# Reading the interface of a minibinder for a DUF2505 protein

A phenylalanine sits between a proline and a leucine on one loop of our target, a DUF2505 domain-containing protein from Arcanobacterium. What should a binder put beside so greasy a loop, and beside the helices and strands around it?

The target's sequence: MKFSVVTHIDADISRILHVLPSQELANARAQHLGLTQYTFTTSLNDNVDPQVDSVTSALIATIDATKFPAQLRTLLPNGLNVTIETQQLPAGDGANIHYDVTIKGAPVNIDVVAKIVRENATTTLSYMGEVKVHVPFLGGGVEKKVVAQLPKVLERDARIIENTVKTFGTH

The starting minibinder, 70 residues long: PPLSLEERMRIIARRFLRRYGIDLDDDDDEEEEEEEGEIRLVKIIAILQVFMRYMRRELRREVRRELRRQ

The predicted pose of the binder on its target:
């Protein structure tokens, strides 16, 4: 199922572009979800300028079974294993970001592109993508349930980005 | 005419999801507003992973019933 979500961040775009592929934001996102097992890699370093250079990153994380209702914990004792691969490509004074979300053993695939543009002193993130759920006998109804959560998830993520910029962004 | 194997499996599948709080025929937004979106999303994905194992088991059971009718 295709989706589109727009979020707004009260921060300058150049600061947003530096924070998005950073270890600091990965840590803030992980802390929000209470993750204890994750690895984050990024090509961001002192020699990389996100306004003109591509940046790649990957998050490999385990969502612990304690995040599940009790009846599911015994069925999935090893939790959910998530991989998020990200490619940030400069575009004008903003960027296009490609996300590929994979969940091991789950019949779900999520592909997203975010367009990041300047809007005066603020930044707009426009997400467009597709959720694919490969389950027999159910049709597209489960995809609709997944997509329905994305506005809330992405709005929360916009607040995490904004707070991370304010906390770690002195540039 | 009696329900086909595929029609029975559709009923079984929807019943499973409803048991775990996913109603494909219901657009109830009230529950979604009370639950954090990330938590709801994690719950749905966890249920789908269990669903695949459950449906494999149920399919084997229903195929055996179909063969006994012959």
């Amino acid at each position: 199922m295709k989706f589109s979500v727009v979020t707004h961040i009260d921060a300058d775009i150049s600061r947003i572009l530096h924070v998005l592929p950073s270890q600091e934001l990965a840590n803030a996102r992980a802390q929000h979800l209470g993750l204890t097992q994750y690895t984050f890699t990024t090509s961001l370093n002192d020699n990389v300028d996100p306004q003109v250079d591509s940046v790649t990153s990957a998050l490999i994380a385990t969502i612990d079974a304690t995040k599940f209702p009790a009846q599911l914990r015994t069925l999935l004792p090893n939790g959910l294993n998530v991989t998020i691969e990200t490619q940030q490509l400069p575009a004008g004074d903003g960027a296009n970001i490609h996300y590929d979300v994979t969940i091991k053993g789950a019949p779900v695939n999520i592909d997203v592109v975010a367009k990041i543009v300047r809007e005066n002193a603020t930044t707009t993130l426009s997400y467009m993508g597709e959720v694919k759920v490969h389950v027999p006998f159910l049709g597209g109804g489960v995809e609709k349930k997944v997509v329905a959560q994305l506005p809330k998830v992405l709005e929360r993520d916009a607040r995490i980005i904004e707070n991370t910029v304010k906390t770690f962004g002195t540039h | 005419p009696p329900l086909s194997l595929e029609e029975r499996m559709r009923i079984i599948a929807r019943r499973f999801l409803r048991r775990y709080g996913i109603d494909l025929d219901d657009d109830d937004d009230e529950e979604e507003e009370e639950e954090e979106g990330e938590i709801r999303l994690v719950k749905i994905i966890a249920i789908l992973q269990v669903f695949m194992r459950y449906m494999r088991r149920e399919l084997r059971r229903e195929v055996r019933r179909e063969l006994r009718r012959q």

That phenylalanine is the target's F137. The binder's helix 1 lies against it and its neighbor L138, while a binder loop meets the target's K144 and K145. The binder's helix 3 crosses the site, running from the target's H32 and R156, past F68, L75 and P107, to F137.

Every structure and outcome here is computed, so each verdict reflects a prediction about the interface and no measurement of affinity. Each variant is built on the best design so far, the incumbent, and compared with it.

## 1. Positions 10, 13 and 50

What happens if the binder takes R to K at position 10, A to G at position 13 and V to P at position 50? The variant scores above the starting design and becomes the incumbent, so all three swaps carry forward.

On helix 1, K10 rests against the target's L138, where R10 only grazed F137. Position 13 largely lets go of L138, and the binder's R14 takes over from L17 against that leucine. On helix 3, P50 keeps the valine's contacts with the target's L75 and L76. Glycine and proline usually destabilize helices, but here they may let the helices settle differently. No single swap can take the credit.

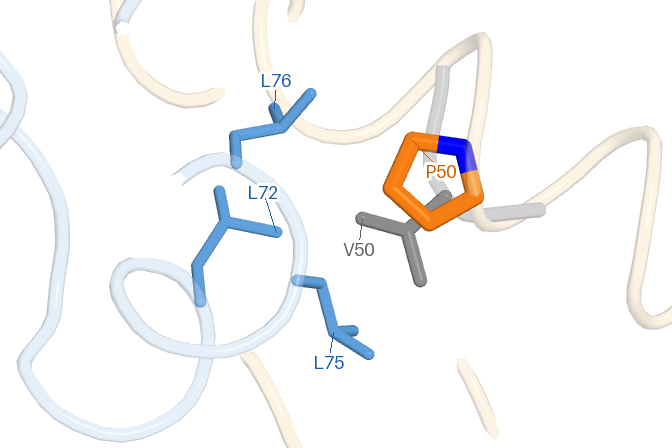
V to P at position 50, with the old side chain in gray, the new one in orange and the target's L72, L75 and L76 in blue. Only one of the repeated predictions is pictured each time, with dashes for its possible hydrogen bonds; the text follows the consensus of the predictions, so the two can differ.

## 2. Position 55

How does M to K at position 55, on helix 3, fare? It scores far below the incumbent and is dropped.

The methionine only brushes the target's loop from V135 to L138. Lysine gains a hydrogen bond to the backbone of P136, while the binder's M52 loses touch with that proline. Most likely, the bond cannot repay the cost of placing a charge beside such a hydrophobic stretch.

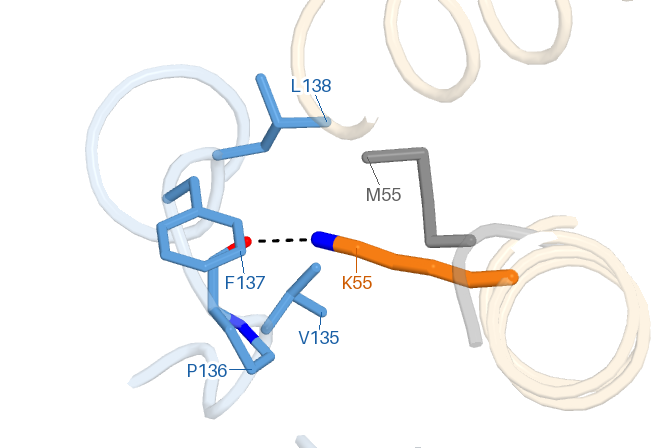
M to K at position 55, beside the target's V135, P136, F137 and L138.

## 3. Positions 17, 26 and 27

What do you expect from L to F at position 17, D to F at position 26 and D to T at position 27? By the model, this variant is much less likely to bind, and the incumbent stays.

F17, on helix 1, presses more closely on the target's V142 than leucine does. In the binder's loop, position 26 loses its backbone hydrogen bond to the target's K145, and position 27 its salt bridge with K144. Removing both acids near those lysines may hurt, or the ring at 17 may crowd its neighbors. This variant cannot separate the two explanations.

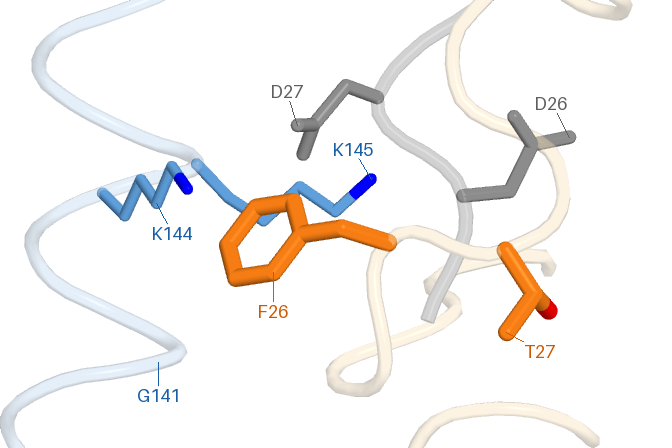
D to F at position 26 and D to T at position 27, with the target's G141, K144 and K145.

## 4. Position 36

Does it matter if a loop acid is shortened, E to D at position 36? The variant scores about level with the incumbent, and the swap is not kept.

E36 hydrogen-bonds to the target's H32, whereas D36 forms a salt bridge with the target's R156. One polar partner seems about as useful as the other.

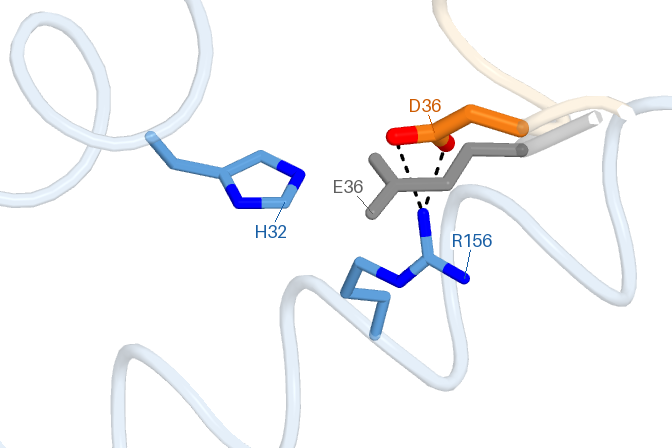
E to D at position 36, near the target's H32 and R156.

## 5. Position 38

And E to A at position 38, early in helix 3? The model finds binding about as likely as before, so E38 remains.

The glutamate hydrogen-bonds to the target's H32 and lies against L33, V153 and R156. Alanine keeps only a faint touch on L33 and V153. The contacts alone would suggest a penalty, so a well-connected residue can apparently contribute little on balance.

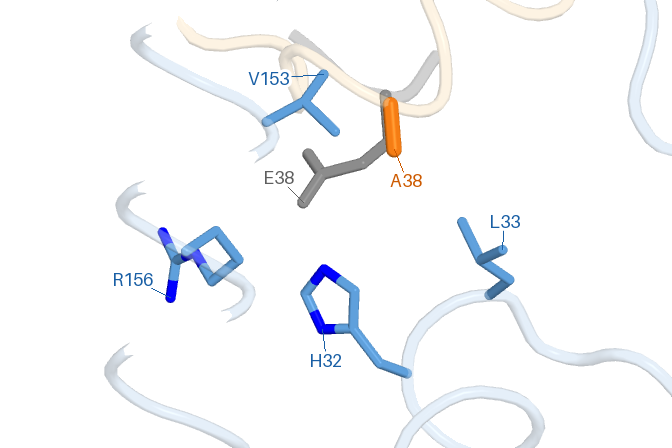
E to A at position 38, with the target's H32, L33, V153 and R156.

## 6. Position 52

What comes of M to Q at position 52, farther along helix 3? This variant scores above the incumbent and replaces it, carrying Q52 forward.

Like methionine, glutamine lies against the target's P107 and V135. It gives up P136 but adds a hydrogen bond to the backbone of H134, and the binder's M55 settles onto the target's V135 and F137. Even a greasy loop has polar backbone groups, and a neutral amide plausibly satisfies one while preserving most of the packing.

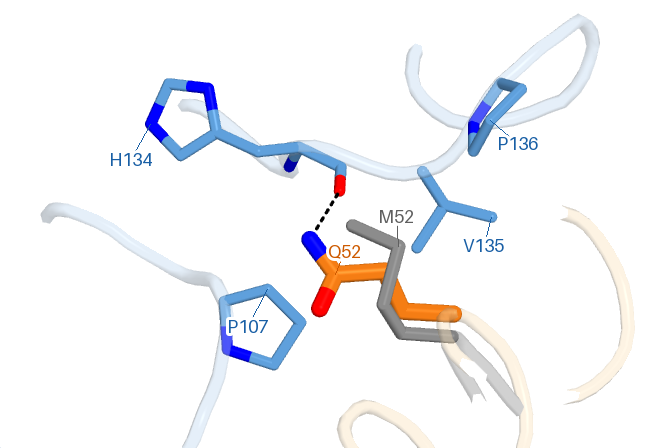
M to Q at position 52, with the target's P107, H134, V135 and P136.

## 7. Positions 20, 37 and 42

Where do Y to F at position 20, G to A at position 37 and V to E at position 42 leave us? They score about the same as the incumbent, and none is retained.

On helix 1, F20 meets the target's Q71, L72 and L75 just as tyrosine does, suggesting that the hydroxyl is dispensable. On helix 3, A37 reaches the target's K152, while E42 keeps the valine's contact with I63 and loses F68. These changes may each be minor, or they may cancel.

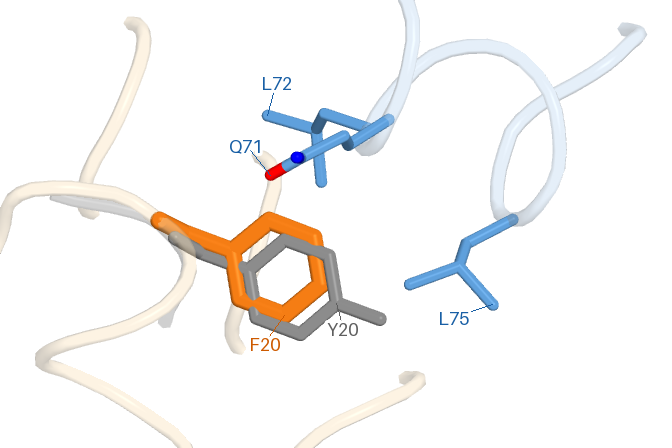
Y to F at position 20, beside the target's Q71, L72 and L75.

## 8. Positions 13, 14 and 48

How about G to A at position 13, R to I at position 14 and L to Y at position 48? The variant falls far below the incumbent and is discarded.

The model cannot place this binder with confidence, so we have no new contacts to read. In the incumbent, G13 and R14 lie by the target's L138, and L48 nestles against the target's P107, V108 and V133. Tyrosine may be too large for that spot, though losing R14 could also matter. Alanine at 13 is a weaker suspect, since the starting design has it.

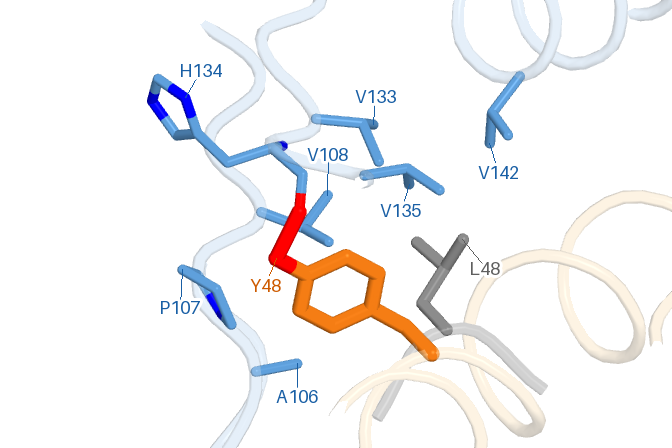
L to Y at position 48, among target residues including P107, V108, V133 and V142.

## 9. Positions 26, 37 and 41

What follows from D to W at position 26, G to Q at position 37 and L to M at position 41? Binding is predicted to be about equally likely, and the incumbent holds.

W26 preserves the backbone hydrogen bond to the target's K145, although the binder's D27 loses its salt bridge. Q37 reaches the target's Q149 and K152, and M41 trades the target's V146 for L150 while keeping Q149 and V153. There appears to be room for different side chains along this target helix.

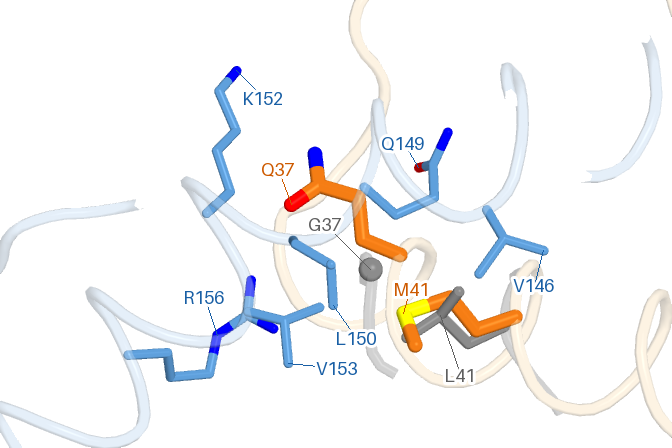
L to M at position 41 and G to Q at position 37, with the target's V146, Q149, L150, K152, V153 and R156.

## 10. Position 37

What does G to A at position 37 do alone? It scores neither clearly above nor below the incumbent, so glycine stays.

Alanine again touches the target's K152, and the binder's R40 gains a hydrogen bond to the target's Q149, while D27 loses its salt bridge to the target's K144. Alanine generally suits a helix better than glycine, but no net benefit shows here.

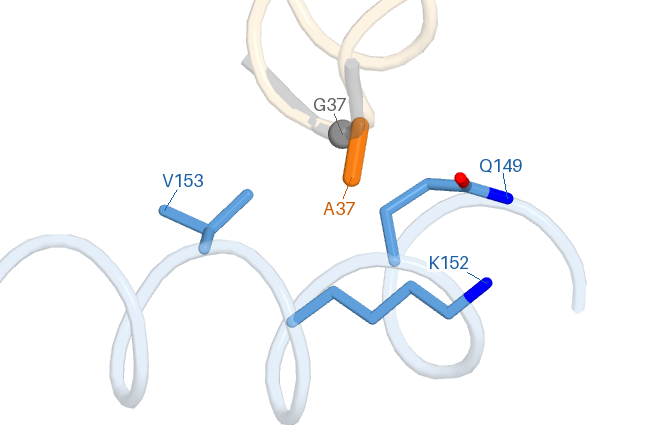
G to A at position 37, near the target's Q149, K152 and V153.

## 11. Positions 24, 47 and 50

What if we combine L to F at position 24, I to V at position 47 and P to N at position 50? The result is far less likely to bind, by the model, and is set aside.

Locally, little looks amiss. F24 keeps the leucine's partners and adds the target's K145, V47 still meets the target's L72, and N50 adds a hydrogen bond to the backbone of the target's L75. Elsewhere, however, the binder's D26 and D27 lose their bonds to the target's lysines, and L48 shifts from the target's V108 to V142. The binder may be seated less well overall, though we cannot say which swap is responsible.

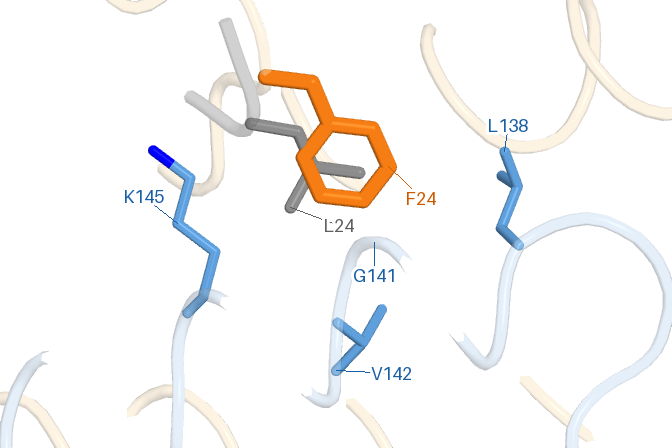
L to F at position 24, with the target's L138, G141, V142 and K145.

## 12. Positions 10, 37 and 51

How would you call K to R at position 10, G to A at position 37 and F to Y at position 51? The variant roughly ties with the incumbent, which keeps its place.

R10 and Y51 hydrogen-bond to the target's backbone at F137 and P136 respectively, both retaining the earlier packing, and A37 meets the target's K152. Meanwhile the binder's Q52 and M55 lose contact with the target's V135, which may offset those gains.

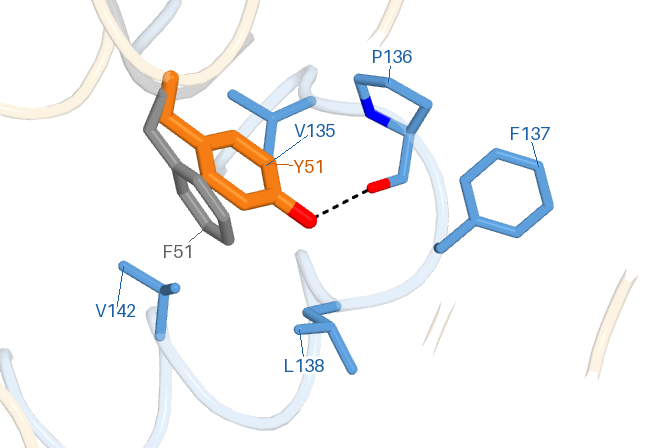
F to Y at position 51, beside the target's V135, P136, F137, L138 and V142.

## 13. Position 46

What is the effect of A to G at position 46, in helix 3? The variant scores much like the incumbent and is not adopted.

Alanine's methyl group sits against the target's F68 and L80, which glycine scarcely reaches. That small hydrophobic contact seems to count for little.

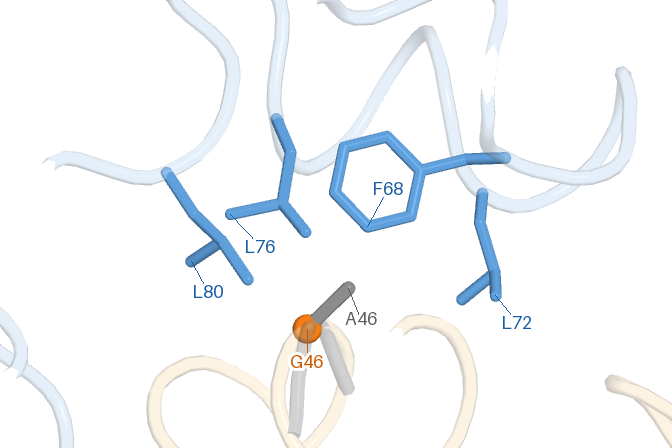
A to G at position 46, with the target's F68, L72, L76 and L80.

## 14. Position 52

And how does Q to G at position 52 turn out? It scores below the incumbent, so Q52 stays.

Glycine loses the hydrogen bond to the target's H134 backbone and only skims P107 and V135, while the binder's M55 comes away from the target's F137. Glutamine has now outscored both methionine and glycine, which supports the idea that this spot rewards packing and a hydrogen bond together.

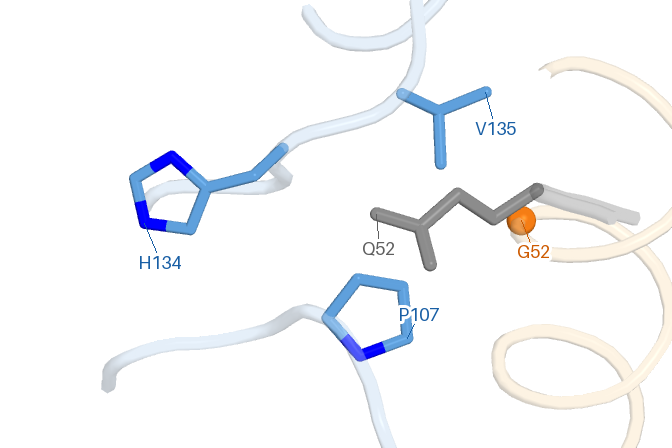
Q to G at position 52, near the target's P107, H134 and V135.

## 15. Position 27

What about D to P at position 27, in the binder's loop? By the model, the variant is about as likely to bind as the incumbent, which is unchanged.

The salt bridge with the target's K144 disappears, and proline finds no lasting partner. That bridge therefore looks optional, and its loss alone is unlikely to explain the steep falls of variants 3 and 11.

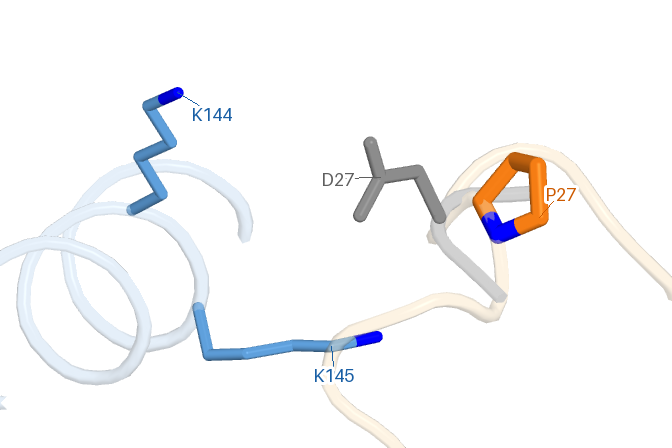
D to P at position 27, with the target's K144 and K145.

## 16. Positions 10, 23 and 50

Where do K to W at position 10, D to L at position 23 and P to Y at position 50 land? They score far below the incumbent and are not kept.

W10 covers the target's F137 as well as L138, and Y50 spreads from the target's L75 onto L72 and L76. But the binder's E6 and M9 lose F137, its Y20 loses L75, and position 23 gives up its backbone hydrogen bond to the target's K145. The large rings may gain their contacts by displacing neighbors, although none of these swaps is tested alone.

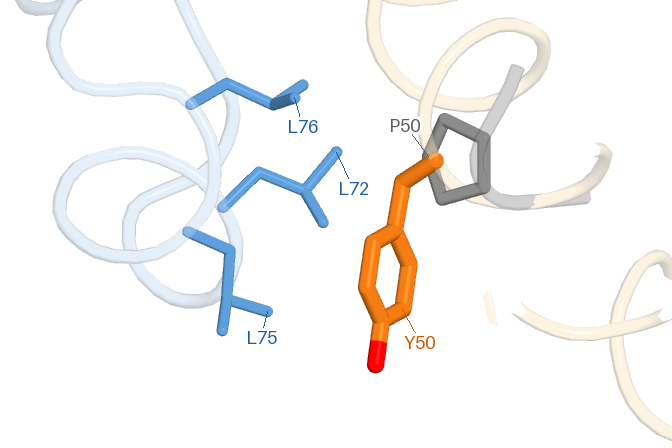
P to Y at position 50, beside the target's L72, L75 and L76.

## What does this target want?

The best design overall is variant 6, which scores above the start and has a confidently predicted interface. It carries R to K at position 10, A to G at position 13, V to P at position 50 and M to Q at position 52.

Its sequence: PPLSLEERMKIIGRRFLRRYGIDLDDDDDEEEEEEEGEIRLVKIIAILQPFQRYMRRELRREVRRELRRQ

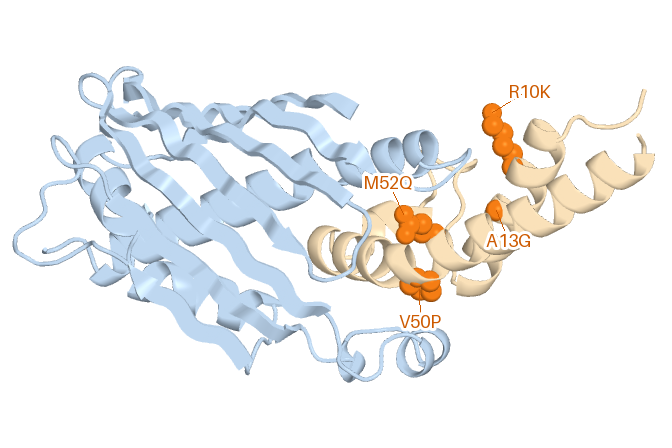
The whole final complex, with the target in pale blue, the binder in pale orange and the side chains that differ from the start as orange spheres.

The predictions favor a mostly hydrophobic face against the target's V135 to L138 loop, with a well-placed neutral hydrogen-bonding group. Single swaps give the clearest evidence: glutamine at binder position 52, reaching the target's H134 backbone, and methionine over lysine at 55. Combined swaps suggest, less firmly, keeping leucine at 48, phenylalanine or tyrosine at 51, and K10, G13 and P50 as a set, with R14 beside the target's L138.

The predictions are largely indifferent to the single swaps at binder positions 27, 36, 37, 38 and 46. They disfavor a positive charge at 55, removing the side chain at 52, and the combinations that bring new aromatic rings to 17 and 26, to 24, to 48, or to 10 and 50. What they appear to favor is a side chain that fits its own patch and leaves its neighbors seated.